# Designing a minibinder for nicotinate phosphoribosyltransferase

The binder covers a surface of helices and histidine-rich loops on nicotinate phosphoribosyltransferase from Aquificae, where positively charged side chains lie among aromatic and aliphatic ones.

Target sequence: MIYFISDTHLYHTNIIKLNPLVRKPHFEELILEELERTLSDGDILYHLGDFTWQLYDPEGFLERWKELRGKKVLLMGNHDHRFGDAILGEFFDEVHEFSLVLEAGGLKVLLSHYPALDLRTERFPERQRRVEEEFFERGCDLLIHGHVHYNGGAPMCGCDRKGIPCLNVNVELHGFKPVSLREAVESLGVSTPVRTRRAPEDIK

Starting binder, a helical protein of 74 residues: SAEELYERGHRRQQEMSVEQFQEFRDLAERFARDGSVTDAIRALFGEEILEIMEEVYEEAGGDPELFFDFFVDI

Co-folded model of the target and the binder:
């Protein structure tokens, strides 16, 4: 089975300060329990970035990560660039710097840490432009990404404004569980025929 | 080492209130963009935080995006 997860942020306690409604103390334990229950031999987990803040492992979270069943593939997020390939290779079977095209379920799926449009900020737009360019240049059908955090508000990803069907697999949106390929393909069927409301443009 | 530098920065940020951390992120963004607001950072958060920020900026190769990624972004 193929699974997707993003933004595990192991040991990154500052995230609680900015996302207090969803990201609570002990979130790492919940993530690892869900992964331990879900993953089997022969599975592939795509981690779409922002893995861990630190290598010091007093709670054993990184050791438990290494013991997970299945193949683990990283798409680097903004925090992962602090680590070298050798270090990341201790936790992942493959590491990709920016993106990967997965051909699965009859679709071309672009995997990236970043969305094609982030409605939260105008900061650092080159990453979003690169995702948009690669999506169309590679002939993709679905973007799966992370990076955009959820704290109980409206979705802040604007990929649909670019004509890009997307799914954010940040743990904050999925009960701290991985998302299966089946679930990701089903999300495309729901979002394709129906226009969704755009939160910033519909102020009431 | 670079790892020790990031650890020191993270610990100092953990000492901040939610409101202080939000203000600090806004000032850090401006610092990363154009090197501005150093006097405000020094006045509000102290000299040690500013020294750490300058060292992280050097570790990021003077790249504002990497600086923000390494130091304050979530």
């Amino acid at each position: 089975m193929i699974y997707f997860i993003s933004d595990t942020h192991l040991y990154h306690t500052n995230i609680i300060k900015l996302n207090p409604l969803v990201r609570k103390p002990h979130f790492e334990e919940l993530i690892l329990e869900e992964l331990e229950r879900t993953l089997s031999d022969g599975d592939i987990l795509y981690h779409l970035g922002d893995f861990t803040w630190q290598l010091y492992d007093p709670e054993g979270f990184l050791e438990r990560w290494k013991e997970l069943r299945g193949k683990k593939v990283l798409l680097m997020g903004n925090h992962d660039h602090r680590f070298g390939d050798a270090i990341l290779g201790e936790f992942f079977d493959e590491v990709h710097e920016f993106s990967l095209v997965l051909e699965a379920g009859g679709l071309k799926v672009l995997l990236s840490h970043y969305p094609a449009l982030d409605l939260r900020t105008e900061r650092f737009p080159e990453r979003q432009r690169r995702v948009e360019e690669e999506f169309f240049e590679r002939g993709c059908d679905l973007l799966i990404h992370g990076h955009v955090h959820y704290n109980g508000g409206a979705p802040m990803c604007g990929c649909d404004r670019k004509g890009i069907p997307c799914l954010n697999v940040n743990v904050e949106l999925h009960g701290f569980k991985p998302v299966s390929l089946r679930e990701a393909v089903e999300s495309l069927g729901v979002s394709t025929p129906v226009r969704t409301r755009r939160a910033p443009e519909d102020i009431k | 080492s670079a790892e020790e530098l990031y650890e020191r920065g993270h610990r100092r940020q953990q000492e901040m209130s939610v409101e202080q951390f939000q203000e600090f992120r806004d000032l850090a963004e401006r610092f990363a963009r154009d090197g501005s607001v150093t006097d405000a950072i020094r006045a509000l958060f102290g000299e040690e935080i500013l020294e750490i920020m300058e060292e992280v900026y050097e570790e990021a190769g003077g790249d504002p995006e990497l600086f923000f990624d390494f130091f304050v972004d979530i």

All structures and binding effects described here are computed, not measured. Substitutions always refer to the binder, and target residues are identified as such. Each design is made from the incumbent, the best design so far, and its substitutions carry forward only if it replaces that incumbent.

## Gln14→Glu/Asp73→Thr/Ile74→Pro

Problem: Gln14 in helix 1 hydrogen-bonds to target Thr13 and Lys17. In the tail, Asp73 bonds to target Asn78 and His79, and Ile74 rests against target His12, Ile15, Leu18 and His149. What does replacing all three do?

Solution: Computed binding goes down. No reliable pose emerges, so the cause is uncertain, though losing the carboxylate of Asp73 is one candidate.

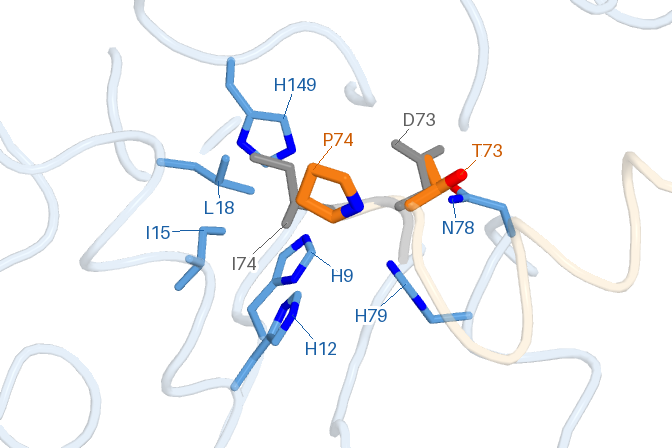
Ile74→Pro/Asp73→Thr, with old side chains gray, new ones orange, and target residues, including His12, Asn78 and His79, blue. Dashes in these pictures mark polar contacts in a single prediction; the text goes by what most predictions agree on, which may be fewer bonds.

## Phe21→Trp/Glu65→Lys

Problem: Phe21 in helix 2 contacts target Asn14 and Leu18, while Glu65 in helix 5 forms a salt bridge with target Arg127. How do a larger ring and a reversed charge fare?

Solution: The design ranks worse and cannot be placed with confidence. Lysine may repel the arginine, or tryptophan may crowd its neighbors.

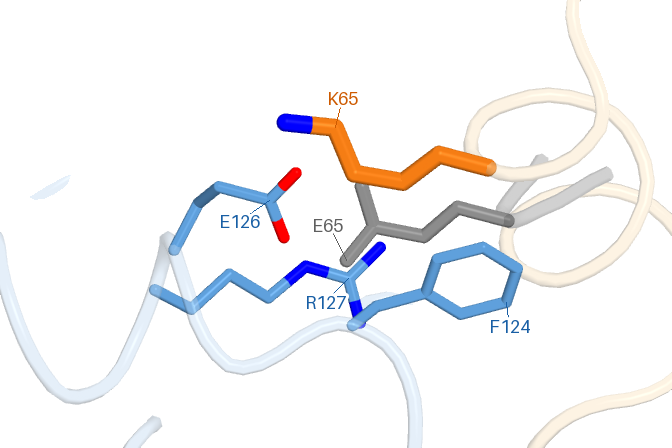
Glu65→Lys beside target Phe124, Glu126 and Arg127.

## His10→Tyr/Phe21→Asp/Asp69→Leu

Problem: His10 in helix 1 hydrogen-bonds to target Asn14 and Trp53, Phe21 covers target Leu18, and Asp69 in helix 5 pairs with target Arg127. What follows from rearranging these polar and nonpolar groups?

Solution: It underperforms in silico, with no settled pose. Plausible costs are a charge against the leucine and a lost salt bridge.

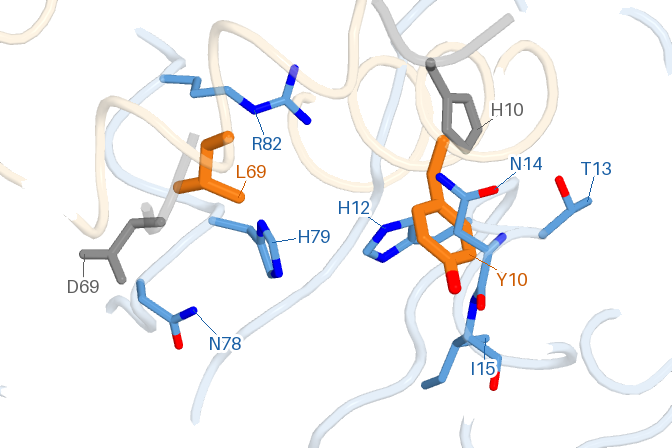
His10→Tyr/Asp69→Leu, overlaid on the earlier pose, with target Asn14, Asn78 and His79.

## Tyr6→Glu/Glu65→Asp/Ile74→Pro

Problem: Tyr6 in helix 1 lies against target Arg82, Glu65 meets target Phe124 and Arg127, and Ile74 touches target Leu18 and His149. What happens with smaller side chains?

Solution: The combination is computed to be unfavorable, and its placement is uncertain. Glutamate may complement the arginine's charge yet fail to replace tyrosine's flat packing face.

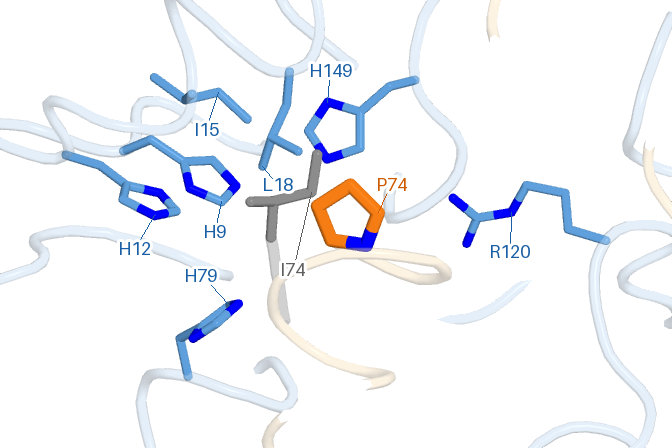
Ile74→Pro among target His12, Leu18, His79 and His149.

## Glu3→Arg/Pro64→Ala

Problem: Glu3 in helix 1 grazes target Leu55, and Pro64 in helix 5 grazes target Phe124. Do these marginal positions matter?

Solution: Computed binding drops, leaving no dependable pose. Added positive charge may suit this arginine-bearing surface poorly, or proline may help shape its helix.

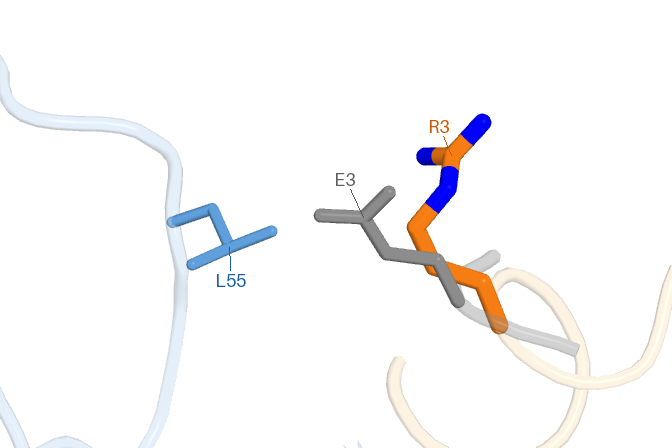
Glu3→Arg next to target Leu55.

## Ser17→Asn/Arg33→Phe

Problem: Ser17 and Arg33 occupy loops and make no lasting contact with the target. What do an amide and an aromatic ring do here?

Solution: This pair ranks below the incumbent. The complex is unresolved, and the original contacts offer no explanation.

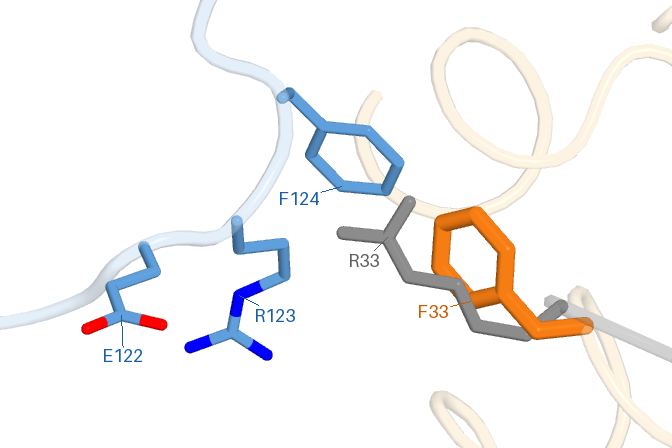
Arg33→Phe, overlaid on the earlier pose, with target Glu122, Arg123 and Phe124.

## Glu15→Arg/Gln22→Phe/Ala43→Glu

Problem: Gln22 in helix 2 brushes target Leu18, while Glu15 in helix 1 and Ala43 in helix 3 have no regular target partner. How does this mostly peripheral set rank?

Solution: It ranks worse. Without a trustworthy pose, nothing shows whether phenylalanine reaches the leucine, and the loss remains unexplained.

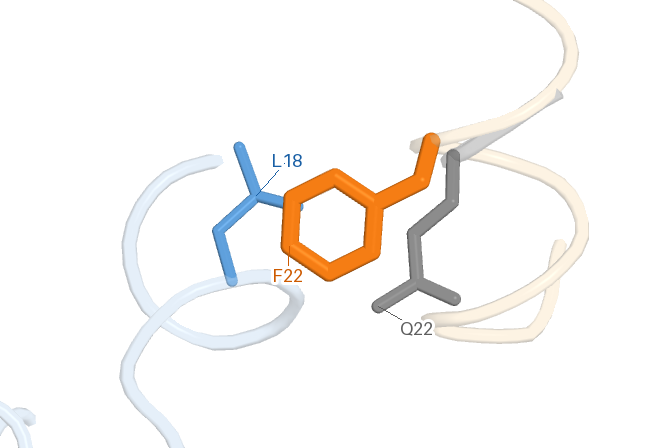
Gln22→Phe, overlaid on the earlier pose, with target Leu18.

## Glu3→Tyr/His10→Tyr/Gln22→His

Problem: Glu3 and Gln22 lightly touch target Leu55 and Leu18, respectively, while His10 contacts target His12, Asn14 and Trp53. What is the effect of new rings at all three positions?

Solution: Computed binding goes up, and this design becomes the incumbent. Tyr3 hydrogen-bonds to the backbone of target Leu55 and lies against target Phe83. Tyr10 contacts target Trp53 and Arg82 and bonds to target His79, while His22 finds no lasting partner. Elsewhere, Ile74 gains a backbone bond with target Arg123, and Gln14 loses its bond to target Thr13.

Tyrosine's combination of ring and hydroxyl plausibly suits the partly nonpolar patch by position 3, but no substitution can be credited alone.

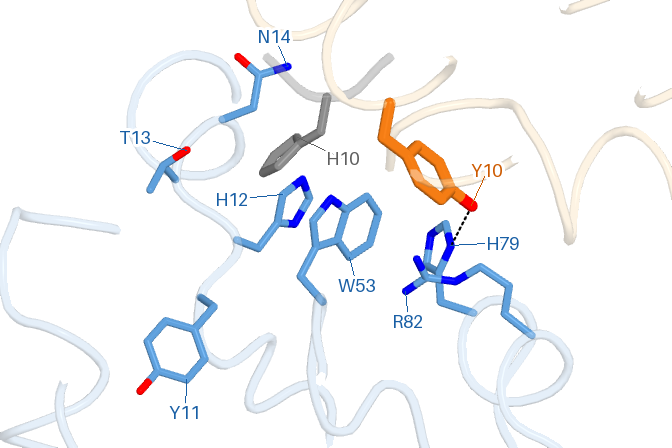
His10→Tyr with target Asn14, Trp53, His79 and Arg82.

## Tyr10→His/Glu65→Asp/Phe68→Asp

Problem: Tyr10 contacts target Trp53, His79 and Arg82. In helix 5, Glu65 pairs with target Arg127, and Phe68 leans on target Arg123 and Phe124. What comes of restoring histidine alongside two aspartates?

Solution: The design outperforms the incumbent in silico and replaces it. Asp68 forms a salt bridge with target Arg123, while Asp65 keeps touching target Phe124 but loses its own bridge. His10 packs against target Trp53 and Arg82, hydrogen-bonding to the latter. The new charge pair may outweigh the lost contacts, although its contribution is not isolated.

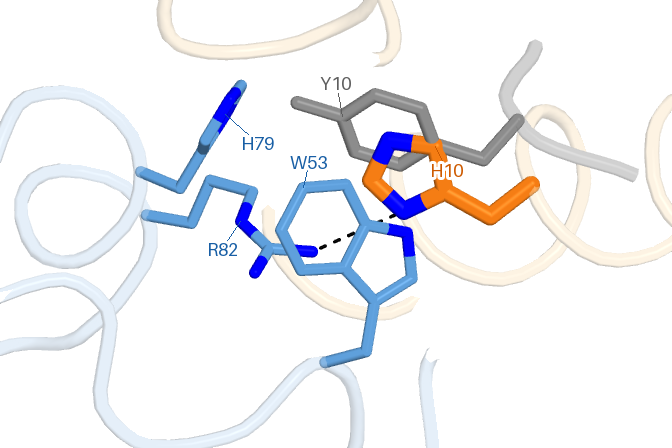
Tyr10→His with target Trp53, His79 and Arg82.

## His10→Trp/Leu66→Glu

Problem: His10 sits against target Trp53 and Arg82, and Leu66 in helix 5 just reaches target Arg127. How do a bulkier ring and another acid fare?

Solution: Computed binding falls sharply, with no credible pose. Tryptophan may be too large for a site that accepts histidine or tyrosine, or losing leucine may loosen the binder's own packing.

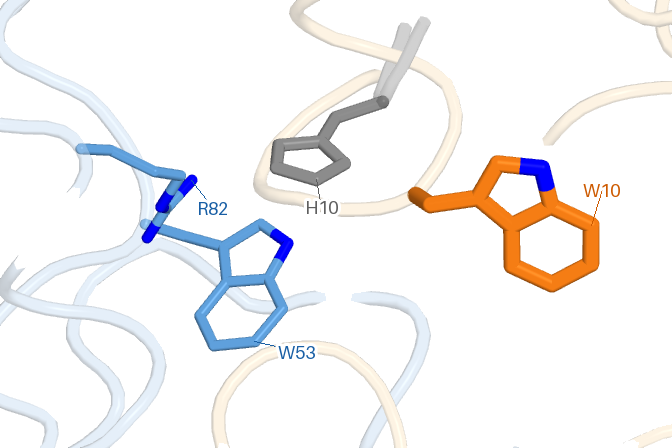
His10→Trp, overlaid on the earlier pose, with target Trp53 and Arg82.

## Tyr3→Glu/Ile74→Phe

Problem: Tyr3 engages target Leu55 and Phe83, while Ile74 now only skims target Leu18, His149 and their neighbors. What if one end loses a ring and the other gains one?

Solution: The exchange is computed to be unfavorable. Phe74 contacts target Leu18 and makes a backbone hydrogen bond with target His149. Glu3 still touches target Leu55 but loses the hydrogen bond there and the contact with target Phe83, which may cost more than the tail gains.

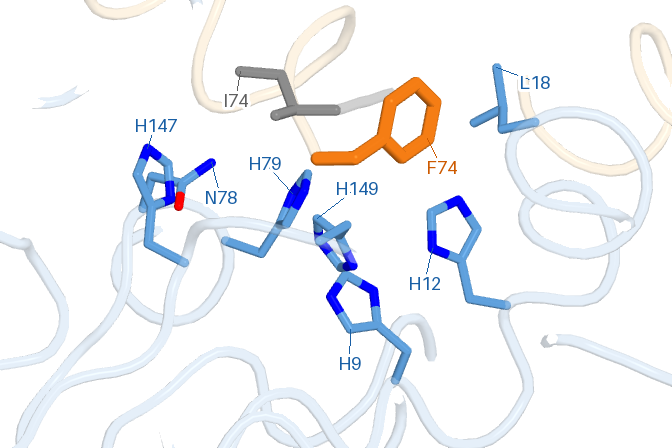
Ile74→Phe among target His12, Leu18, His79 and His149.

## Arg25→Leu/Ile74→Asp

Problem: Arg25 in helix 2 rests on target Leu18, and Ile74 lies loosely among target histidines. What do a shorter, nonpolar side chain and an acidic final residue do?

Solution: The design ranks far worse and has no well-defined pose. Aspartate adds a charge beside the terminal carboxylate, which may be costly to shield from water, and leucine may lack arginine's reach.

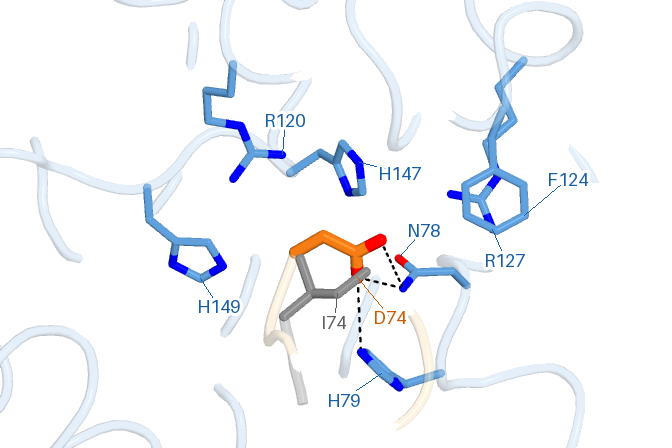
Ile74→Asp with target His79, Arg120, His147 and His149.

## Gln14→Glu/Ile74→Pro

Problem: Gln14 makes a backbone hydrogen bond with target Lys17, and Ile74 has only glancing contacts. How do these two substitutions behave with Asp73 retained?

Solution: They are computed to be favorable, giving a new incumbent. Glu14 hydrogen-bonds to target Thr13, and Pro74 packs against target His149 with a backbone bond to target His79. Tyr3 gains packing and a backbone-to-backbone bond with target Arg82, although Glu29 loses its salt bridge to target Arg123.

Glutamate is a good acceptor for a hydroxyl, and proline may steady the tail. The pair's earlier loss could reflect either the accompanying Asp73→Thr or the different background sequence.

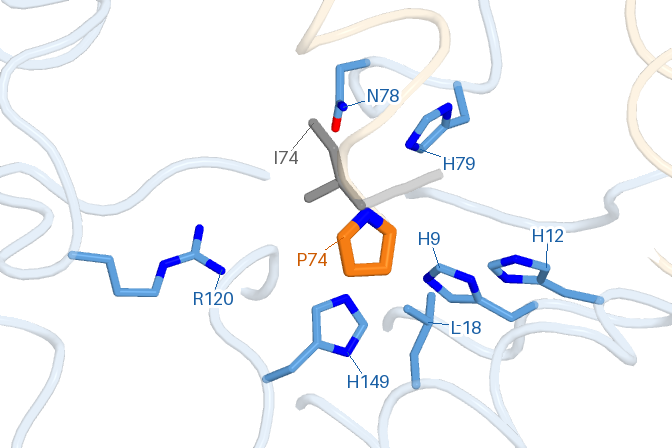
Ile74→Pro with target His12, Asn78, His79 and His149.

## Met16→Phe/Ser17→Thr/Tyr57→Lys

Problem: Loop residue Met16 makes a backbone hydrogen bond with target Lys17. Neither Ser17 nor Tyr57, in helix 4, touches the target consistently. Do their side chains matter?

Solution: Computed binding goes down steeply. Phe16 keeps the bond, but backbone bonds from Tyr3 to target Arg82 and from Asp69 to target Asn78 disappear, as does Phe70's packing against target His81. These distant losses suggest a subtle change in the binder's shape.

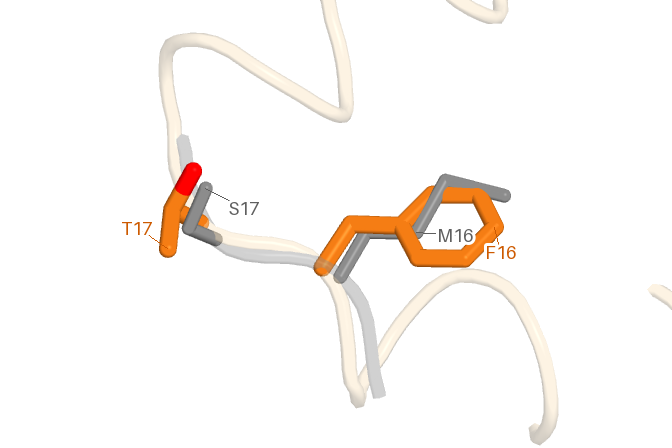
Met16→Phe/Ser17→Thr, with no target residue near enough to draw.

## Gln13→Met/Met16→Phe

Problem: Gln13 in helix 1 and Met16 both hold target Lys17 through backbone hydrogen bonds. What happens when this corner becomes more hydrophobic?

Solution: It underperforms badly in silico. Met13 keeps its bond, but Phe16 scarcely reaches the lysine, and the same Tyr3, Asp69 and Phe70 contacts vanish. The shared Met16→Phe is the natural suspect, though it is never tested alone.

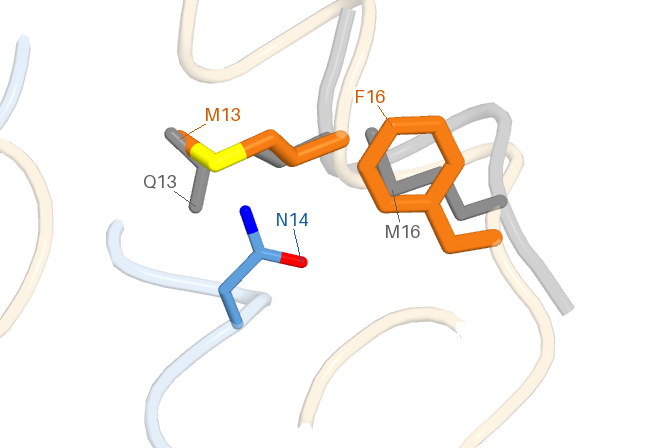
Gln13→Met/Met16→Phe near target Asn14.

## Tyr6→Gln/Ser17→Thr

Problem: Tyr6 lies along target Arg82, while Ser17 has no stable target contact. How do a flexible amide and a branched loop residue compare?

Solution: The result ranks far below the incumbent. Gln6 hardly meets the arginine and the binder shifts, bringing Asp73 near the like-charged target Asp50 and separating Tyr3 from target Ile87. The Tyr6 ring may brace helix 1, but Ser17→Thr also appears in an earlier large loss.

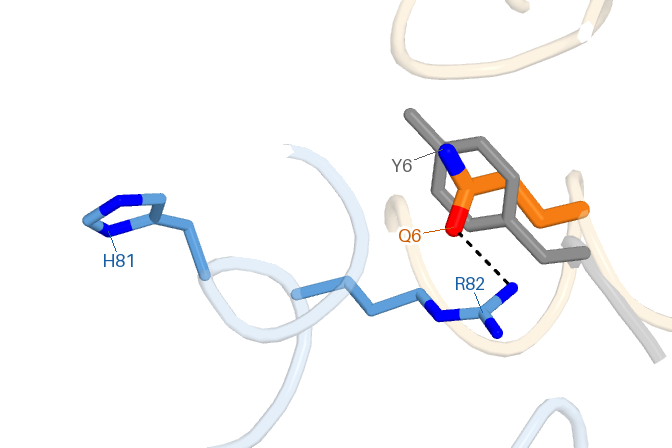
Tyr6→Gln beside target His81 and Arg82.

## Tyr6→Thr/Asp65→Leu/Phe70→Leu

Problem: Tyr6 contacts target Arg82, and Asp65 contacts target Arg123 and Phe124. Phe70 in helix 5 meets target His81 and makes backbone bonds with target His79 and Arg82. What follows from replacing two rings and an acid?

Solution: The set is computed to be strongly unfavorable, and no clear pose remains. Removing both rings around target His81 and Arg82 may be responsible, as may losing a negative charge near target Arg123.

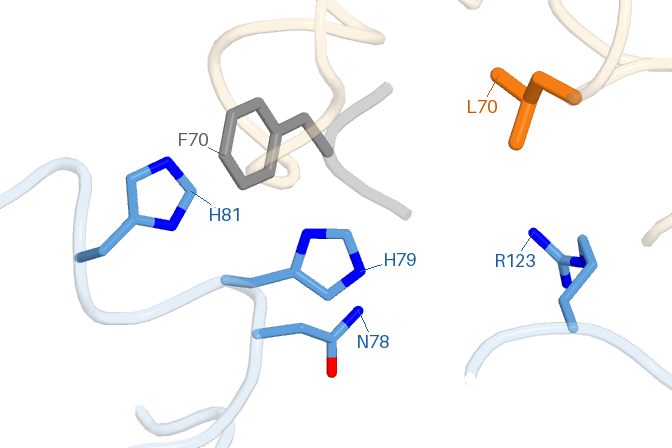
Phe70→Leu, overlaid on the earlier pose, with target Asn78, His79, His81 and Arg123.

## Gln13→Tyr/Phe21→Val/Asp69→Thr

Problem: Gln13 bonds to target Lys17, Phe21 spans target Asn14, Lys17 and Leu18, and Asp69 links target Asn78, Phe124 and Arg127. How do a new ring and two small, branched residues fare?

Solution: Computed binding drops greatly. Tyr13 adds packing against target Asn14, which Val21 no longer reaches. Thr69 still hydrogen-bonds to target Asn78 but cannot form the salt bridge. New contacts elsewhere apparently fail to offset the lost charge pair and reduced packing.

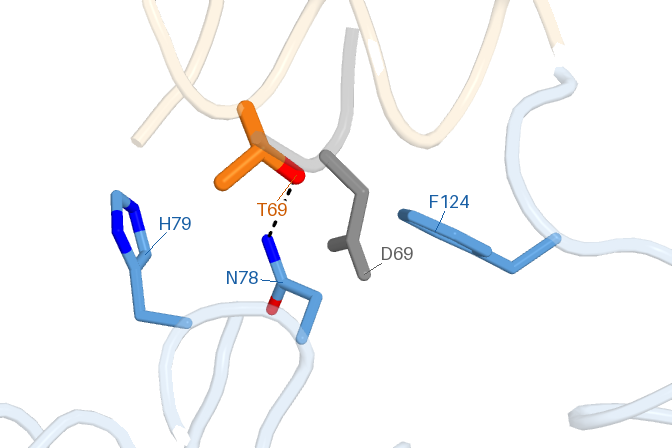
Asp69→Thr, with the old binder overlaid on the new pose, near target Asn78, His79 and Phe124.

## What this target wants from a binder

The best design overall comes from the Gln14→Glu/Ile74→Pro step. It carries Glu3→Tyr/Gln14→Glu/Gln22→His/Glu65→Asp/Phe68→Asp/Ile74→Pro, ranks far better than the start, and has a confidently predicted interface.

Final sequence: SAYELYERGHRRQEEMSVEQFHEFRDLAERFARDGSVTDAIRALFGEEILEIMEEVYEEAGGDPDLFDDFFVDP

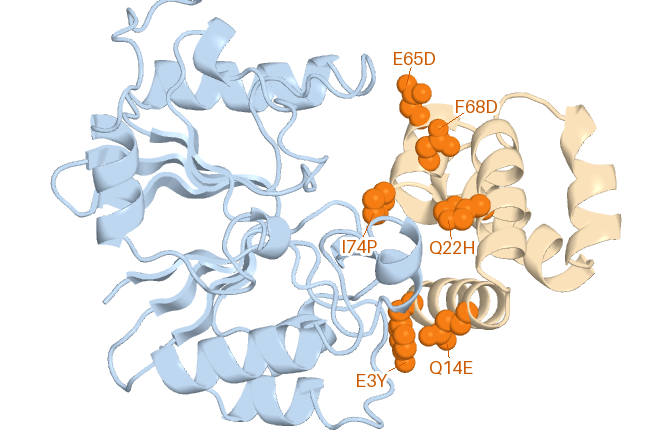
The final complex, with the target pale blue, the binder pale orange, and side chains that differ from the start as orange spheres.

Along helix 1, the predictions favor rings with polar groups: Tyr3 against target Leu55, Arg82, Phe83 and Ile87, Tyr6 against target Arg82, and His10 by target Asn14 and Trp53. Glu14 supplies an acceptor for target Thr13. In helix 2, the large side chains of Phe21 and Arg25 cover target Leu18.

In helix 5 and the tail, they favor acids facing arginines, with Asp68 and Asp73 pairing with target Arg123 and Asp69 with target Arg127. Phe70 provides a ring for target His81, and a compact Pro74 fits against target His149.

The predictions argue against shrinking the rings at binder positions 3, 6, 21 and 70, neutralizing Asp69, or introducing Trp10, Phe16, Lys65 or Asp74. Even Ser17, which lacks a target partner, is best left alone. Because every design combines substitutions, these preferences for individual positions remain inferences.